Side-chain variants of a nanobody directed at a Burkholderiales RNA-binding protein

The site on this RNA-binding protein from Burkholderiales posed a problem of mixed chemistry. Nonpolar side chains lay among charged and polar ones, across several strands and a loop at the end of the chain, so a binder had to cover greasy surface without depriving polar groups of their partners. A nanobody was varied against this site one swap at a time, each round starting from the best design so far, called the template. All structures and binding effects were computed rather than measured, and they may be mistaken.

Target sequence: MSRLLLTNIEPNTADDEVRALLEKYGLPPCDVIEQVPGDGTRPSVVMTFDDIDPDTLHKYAERIHHMFWKGRELTAQVLSDRFS

Starting nanobody: EVQLVESGGGLVQPGGSLRLSCAASGFTFSKLAMGWFRQAPGQEREFVALIIIFVGWTDYSDSAKGRFTISRDNAKNTVYLQMNSLKPEDTGVYFCAAEILFREDPSEPNKIYWGQGTQVTVSS

Computed backbone of the complex, before any changes:
């Protein structure tokens, strides 16, 4: 199991829009999405992938890291599996 | 260079409370995932709680949910673990851990930084 933090998404982006982004750029589907609005200036999601190790997920995350999507530059960051 | 320093451990009666602190120095604090782990004698180190500093997202082990709260103070580069309703089975050494979330080279293995640990003993 590994987790991907996607930051600076357009406000009010639906979970299905994030899932569609993953599919469009060839990332595997995530098992869980959790919206993390923070203070509202950089809305984020935490995505859980049950069957993917962090190093493999990191390679997929590179496809969308620093991409412009819905008018904002995304940041994609992978958590170590030790933290879960 | 980089350092994690835990404090706040001690002896407490069952049902009591403690607050652990972990000061992080030499890091860019906002880039960290930080957490707490614990280890009882003869046991493997187990996950307790996690916070992603930038966004404030938290996660907990099943044993910690509802009793423990992880939090951060960005001005002090410190995370806390507030432990309430402590039980004898919470006894152990509590370690602060940190991972730098942003990596320039994705082929490099993740590195987790550990503190020295602080003893928590829950006993009558």
């Amino acid at each position: 199991m590994s987790r991907l933090l996607l930051t600076n998404i357009e406000p009010n982006t639906a979970d299905d829009e994030v899932r569609a982004l993953l599919e469009k750029y060839g990332l595997p589907p995530c098992d869980v999405i959790e919206q993390v609005p923070g203070d509202g200036t950089r809305p984020s999601v935490v995505m859980t992938f049950d069957d993917i190790d962090p190093d493999t997920l990191h390679k997929y995350a590179e496809r969308i890291h620093h991409m412009f999507w819905k008018g904002r530059e995304l940041t994609a960051q992978v958590l170590s599996d030790r933290f879960s | 260079e980089v350092q994690l320093v835990e404090s706040g451990g001690g002896l407490v009666q069952p049902g009591g409370s403690l607050r652990l602190s972990c000061a992080a120095s030499g890091f860019t604090f906002s880039k960290l995932a930080m957490g707490w782990f614990r280890q009882a004698p003869g046991q493997e180190r187990e996950f307790v709680a996690l916070i992603i500093i930038f966004v404030g997202w938290t996660d907990y082990s099943d044993s910690a949910k509802g009793r423990f709260t992880i939090s951060r103070d960005n001005a002090k580069n410190t995370v806390y673990l507030q432990m309430n309703s402590l039980k004898p089975e919470d006894t152990g050494v509590y370690f602060c851990a940190a991972e730098i979330l942003f990596r320039e080279d994705p082929s490099e293995p993740n590195k987790i930084y550990w503190g020295q640990g602080t003893q928590v003993t829950v006993s009558s």

Residues were numbered sequentially along each chain, without an antibody numbering scheme. CDR1, CDR2 and CDR3 denote the nanobody's variable loops.

Round 1 made the swap Ile112→Leu in CDR3, where isoleucine only grazed the target's Ser80 and Arg82. Predicted binding was improved, and the variant became the template. Leucine rested against target Arg82 and Phe83, while the binder's Phe47 gained contact with target Ser84 and its Pro106 left target Glu62. Moving the branch point one carbon outward probably let the same nonpolar bulk fit the terminal loop more closely.

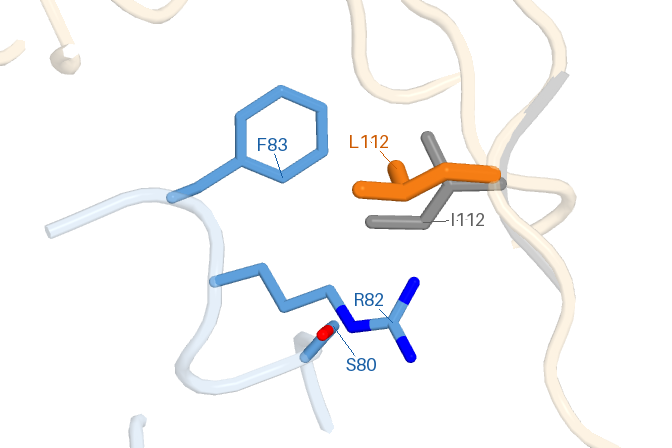
Ile112→Leu, with the old side chain in gray, the new one in orange, and target Ser80, Arg82 and Phe83 in blue. Each close-up shows one of several predicted models, with close polar atoms joined by dashes; a bond that most other predictions lack is treated as absent in the text.

Round 2 tested Glu99→His in CDR3. The glutamate lay against target Leu79 and Ser80 and hydrogen-bonded to the Ser80 backbone. The variant was a poorer predicted binder and was set aside. Histidine made the same contacts, so these did not explain the loss, although its rigid ring may have suited the space less well.

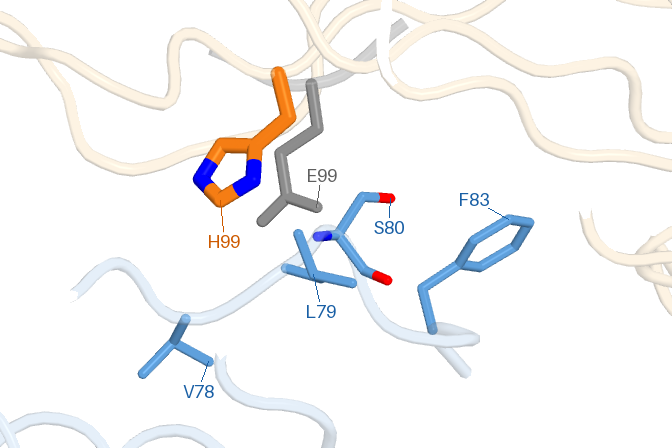
Glu99→His beside target Val78, Leu79, Ser80 and Phe83.

In round 3, Glu99→Gln replaced the same glutamate alongside target Leu79 and Ser80. This swap was predicted to boost binding greatly and was carried forward. Glutamine hydrogen-bonded to the backbone of both target Val78 and Ser80, and also touched Phe83. The backbone of binder Phe102 gained a hydrogen bond to target Gln77, and binder Leu112 reached target Ser80, though binder Ala97 lost target Phe83. Unlike a carboxylate, an amide can donate as well as accept hydrogen bonds, which likely suited this stretch of target backbone and avoided burying a charge.

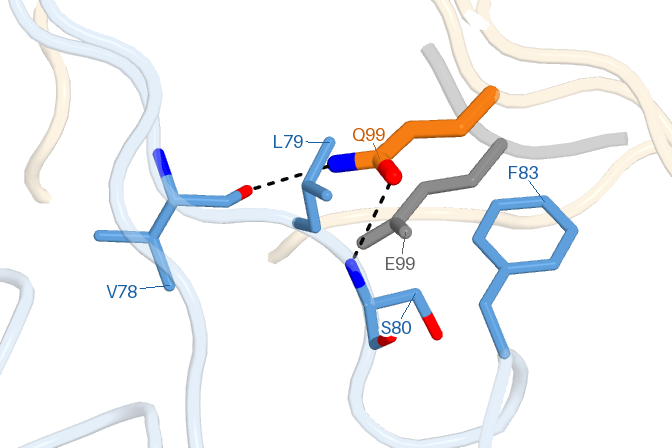
Glu99→Gln with target Val78, Leu79, Ser80 and Phe83.

Round 4 introduced Leu50→Tyr in CDR2, at a residue that touched target Phe83. Predicted binding was sharply reduced, and leucine stayed. Tyrosine retained that contact and added target Leu79, but its larger ring may have crowded the site or placed a hydroxyl in nonpolar surroundings.

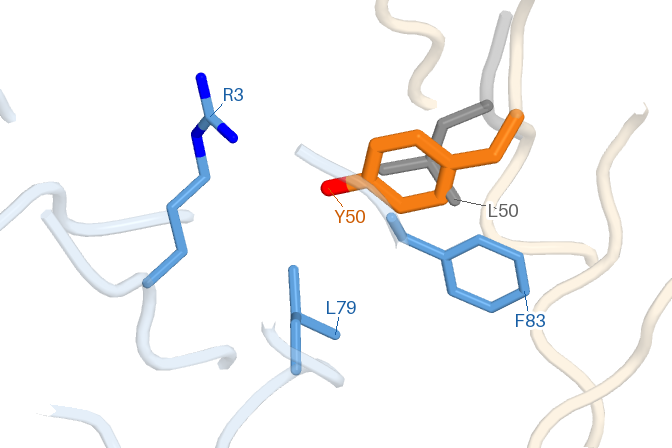
Leu50→Tyr near target Arg3, Leu79 and Phe83.

The swap in round 5 was Phe54→Lys in CDR2, where the ring leaned on target Arg42. The variant was expected to be a stronger binder and became the template. Lysine had no lasting contact with the target. In CDR3, however, Asn110 gained contact with target Pro54 and a backbone hydrogen bond to target Ser80, while Phe102 traded its bond to target Gln77 for contact with target Leu5. The benefit may therefore have been indirect, with a water-compatible residue at position 54 allowing CDR3 to settle differently.

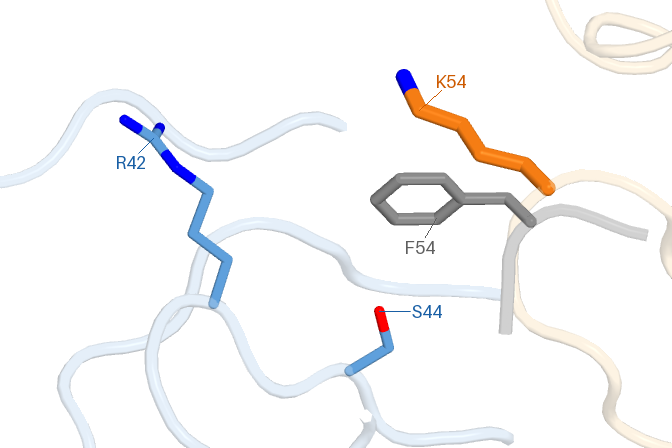
Phe54→Lys with target Arg42 and Ser44.

Round 6 examined Leu112→Trp, replacing the CDR3 leucine that lay against target Ser80, Arg82 and Phe83. It was predicted to be very harmful and was not kept. Tryptophan touched target Ser80 and hydrogen-bonded to its backbone, but gave up the other two residues. The binder's Phe37, Phe47 and Leu50 also lost contacts with the terminal loop, suggesting that the bulky indole pushed this loop away.

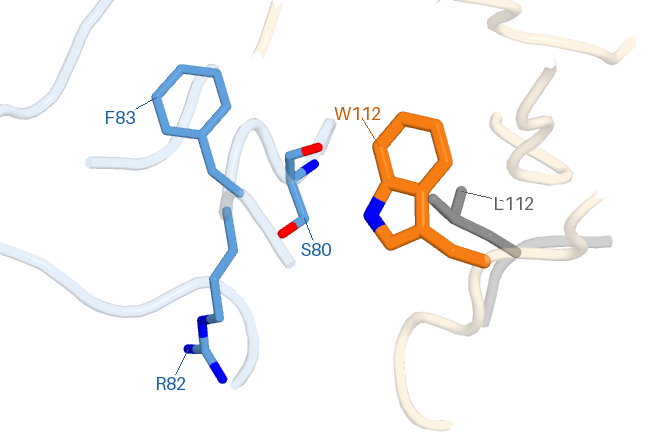
Leu112→Trp beside target Ser80, Arg82 and Phe83.

In round 7, Leu101→Tyr altered a CDR3 residue in contact with target Gln77 and Leu79. The result was a much poorer predicted binder, so the template stood. Tyrosine additionally reached target Leu5 and Val78, but binder Phe47, Ile52 and Asn110 parted from target Ser84, Leu79 and Pro54, respectively. The larger ring seemed to gain its contacts at the expense of the surrounding fit.

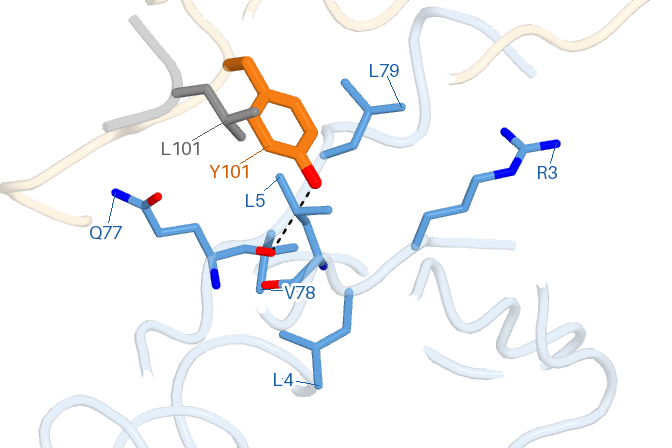
Leu101→Tyr among target Arg3, Leu4, Leu5, Gln77, Val78 and Leu79.

Round 8 applied Gln99→Glu to the CDR3 glutamine that bonded to the backbone of target Val78 and Ser80. The reversal was predicted to diminish binding, and glutamine was retained. Glutamate engaged only target Ser80, and binder Asn110 lost both contacts acquired in round 5. Together with the histidine result, this pointed to a preference for a flexible, neutral amide.

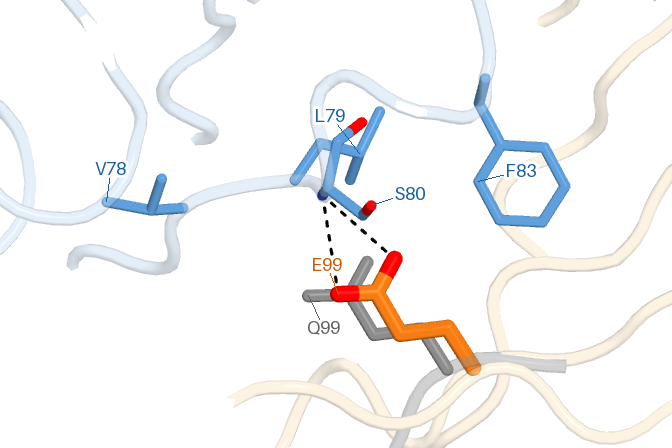
Gln99→Glu alongside target Val78, Leu79, Ser80 and Phe83.

Round 9 tried Leu101→Val at the CDR3 position facing target Gln77 and Leu79. Predicted binding was reduced, and the swap was dropped. Valine still touched both residues, yet binder Asn110 again lost target Pro54 and its backbone bond to target Ser80. The shorter, β-branched side chain may have shifted CDR3, with leucine providing a better size and shape than either valine or tyrosine.

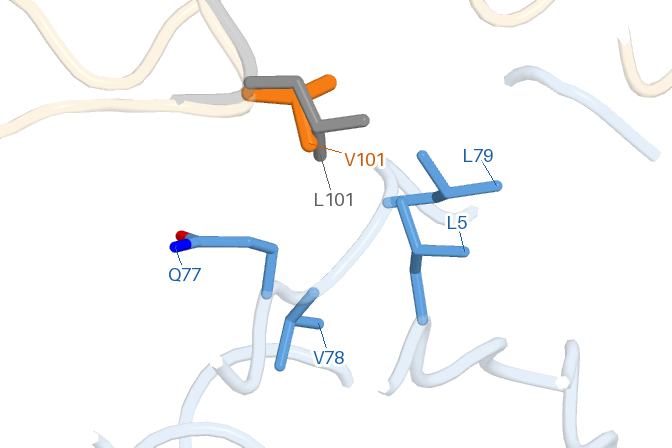
Leu101→Val with target Leu5, Gln77, Val78 and Leu79.

Round 10 moved to CDR1 with Ala33→Tyr, where the methyl group made only glancing contact with target Leu79 and Phe83. The variant was expected to be a far weaker binder, and alanine remained. Tyrosine pressed on both residues, and the nanobody shifted on the target. Framework Phe47 moved from target Phe83 and Ser84 to target Arg82, which framework Phe37 no longer touched. The small alanine had probably left room needed by the terminal loop.

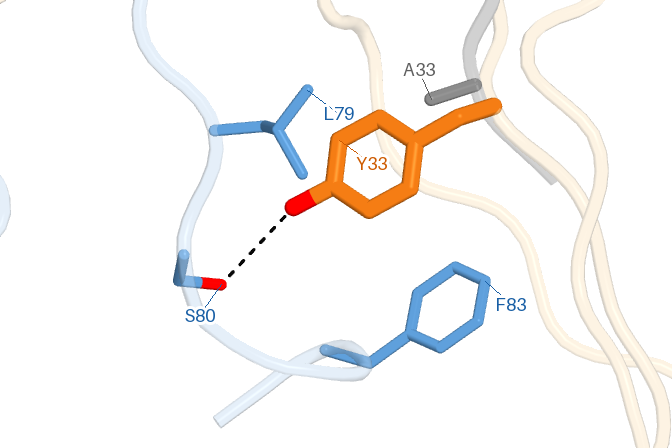
Ala33→Tyr near target Leu79, Ser80 and Phe83.

In round 11, the swap was Trp57→Asp in CDR2. Tryptophan spanned target Arg3, Glu34, Val36 and Val46 and hydrogen-bonded to Glu34. Predicted binding was greatly reduced, leaving the template as it was. The variant could not be placed reliably on the target, so its contacts were uncertain. Removing a broad ring from the strands and bringing a negative charge near target Glu34 were both plausible causes.

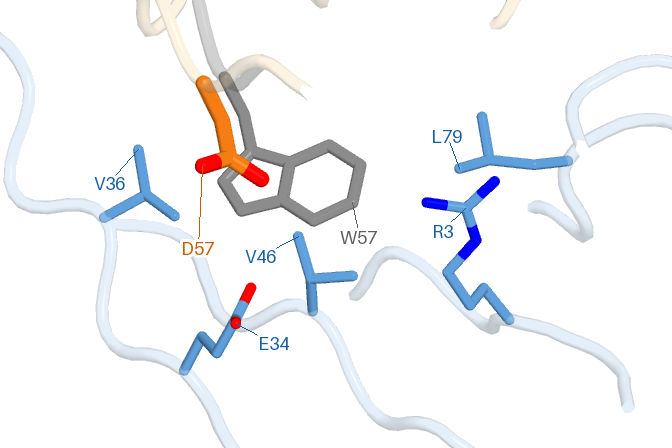
Trp57→Asp with target Arg3, Glu34, Val36, Val46 and Leu79.

Round 12 tested Val55→Asn, at a CDR2 residue that sat against target Val36. It was predicted to diminish binding severely and was discarded. Asparagine preserved that contact. Binder Phe102 gained interactions with target Thr75 and Gln77, whereas binder Asn110 lost its backbone bond to target Ser80. A polar amide facing a valine likely gave up water without receiving hydrogen bonds in return.

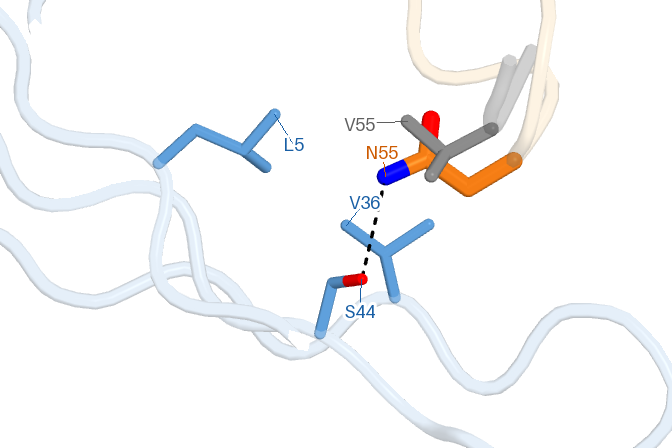
Val55→Asn beside target Leu5, Val36 and Ser44.

Round 13 made Trp57→Asn, exchanging the CDR2 ring that covered target Arg3, Glu34, Val36 and Val46. This variant was a far poorer predicted binder, and tryptophan stayed. Asparagine touched only target Val36 and made no hydrogen bond to Glu34. Since a neutral replacement also fared badly, the loss of the indole, more than added charge, seemed to explain both results at this position.

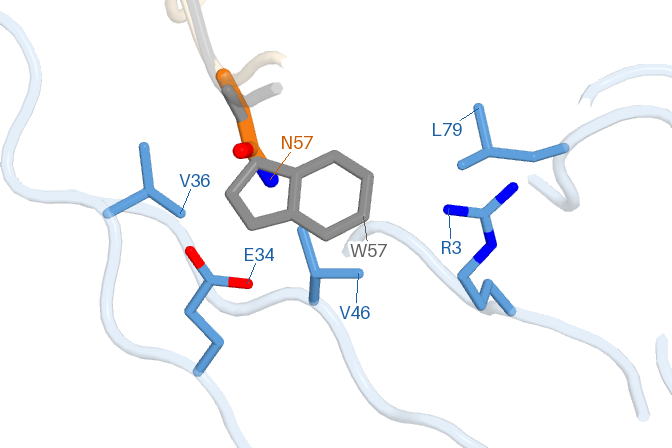
Trp57→Asn near target Arg3, Glu34, Val36, Val46 and Leu79.

In round 14, Val55→Leu lengthened the CDR2 side chain next to target Val36. The swap was predicted to be harmful, so valine was kept. Leucine reached target Leu5 and Ser44 as well, but binder Leu101 lost target Gln77 and binder Asn110 lost its backbone bond to target Ser80. Remaining nonpolar apparently cost less than introducing asparagine, although the extra length may have disturbed the seating of CDR3.

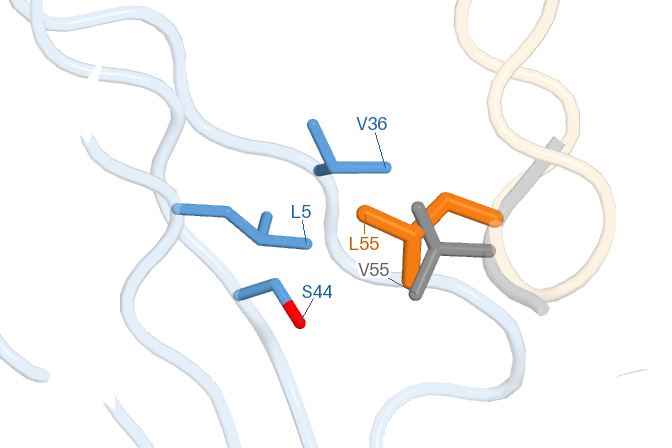
Val55→Leu with target Leu5, Val36 and Ser44.

Round 15 introduced Asn110→Pro in CDR3. Asparagine touched target Pro54 and formed hydrogen bonds with target Ser80 and Asp81, involving both backbone and side-chain groups. Predicted binding was strongly reduced, and the swap was not adopted. Proline merely rested on target Ser80, and binder Leu101 lost target Gln77. With neither a backbone NH nor a polar side chain, proline presumably could not sustain the network.

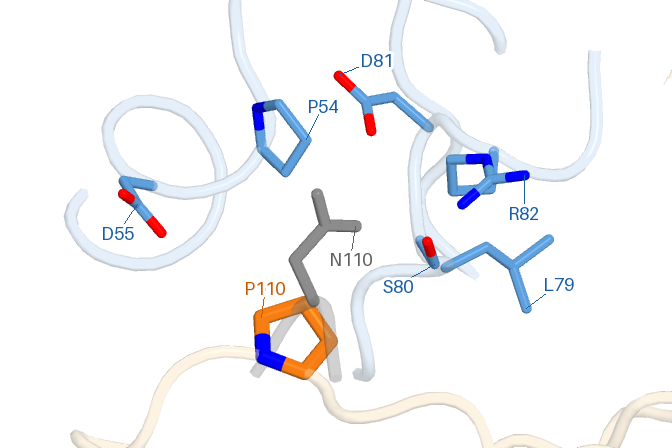
Asn110→Pro among target Pro54, Asp55, Leu79, Ser80, Asp81 and Arg82.

Round 16 examined Glu104→Leu in CDR3, where glutamate only brushed target His66. The variant was expected to be a much weaker binder, and glutamate remained. Leucine found no stable partner, binder Phe102 left target Leu5, and binder Asn110 lost its backbone bond to target Ser80. Direct contacts at position 104 did not account for so large an effect, which may have arisen from a change in loop shape.

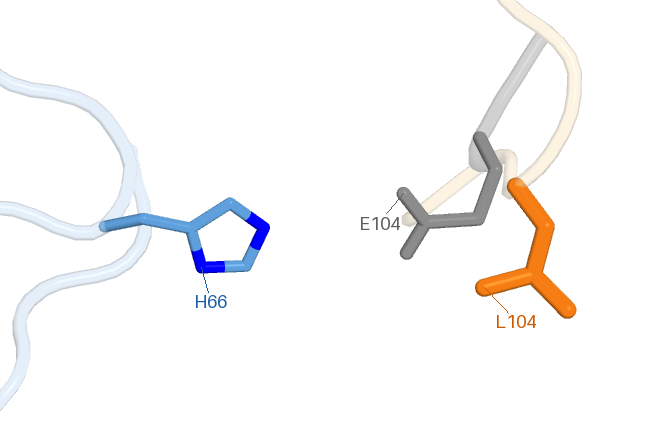
Glu104→Leu beside target His66.

The best design overall carried Phe54→Lys + Glu99→Gln + Ile112→Leu. It was a far better predicted binder than the starting nanobody, and its interface was modelled with confidence.

Final nanobody: EVQLVESGGGLVQPGGSLRLSCAASGFTFSKLAMGWFRQAPGQEREFVALIIIKVGWTDYSDSAKGRFTISRDNAKNTVYLQMNSLKPEDTGVYFCAAQILFREDPSEPNKLYWGQGTQVTVSS

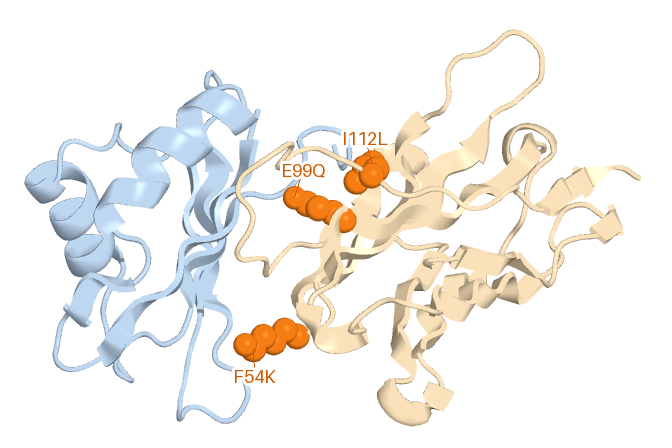
The whole final complex, with the target in pale blue, the binder in pale orange and the side chains that differ from the start as orange spheres.

Taken together, the predictions favored a binder that held the target's terminal loop with closely fitted nonpolar residues and neutral hydrogen-bonding groups. Binder Phe37, Phe47, Leu50 and Leu112 gathered around target Phe83, with a small Ala33 apparently leaving room for it. Binder Gln99 bonded to the backbone of target Val78 and Ser80, and binder Asn110 to target Ser80 and Asp81. On the strands, the predictions favored the broad indole of binder Trp57, a compact nonpolar Val55 and a medium-sized Leu101. Binder Ile52 and Phe102 added packing, and Asp59 formed a salt bridge with target Arg3, although these three and the framework phenylalanines were not varied. Lysine at binder position 54 and glutamate at 104 were preferred to the nonpolar alternatives despite having little or no target contact.

The predictions disfavored large aromatic side chains at binder positions 33, 50, 101 and 112, small polar ones at 57, a polar or longer one at 55, valine at 101, glutamate or histidine at 99, and proline at 110. Added contacts at one position were a poor guide on their own, since several swaps that touched more of the target lowered predicted binding.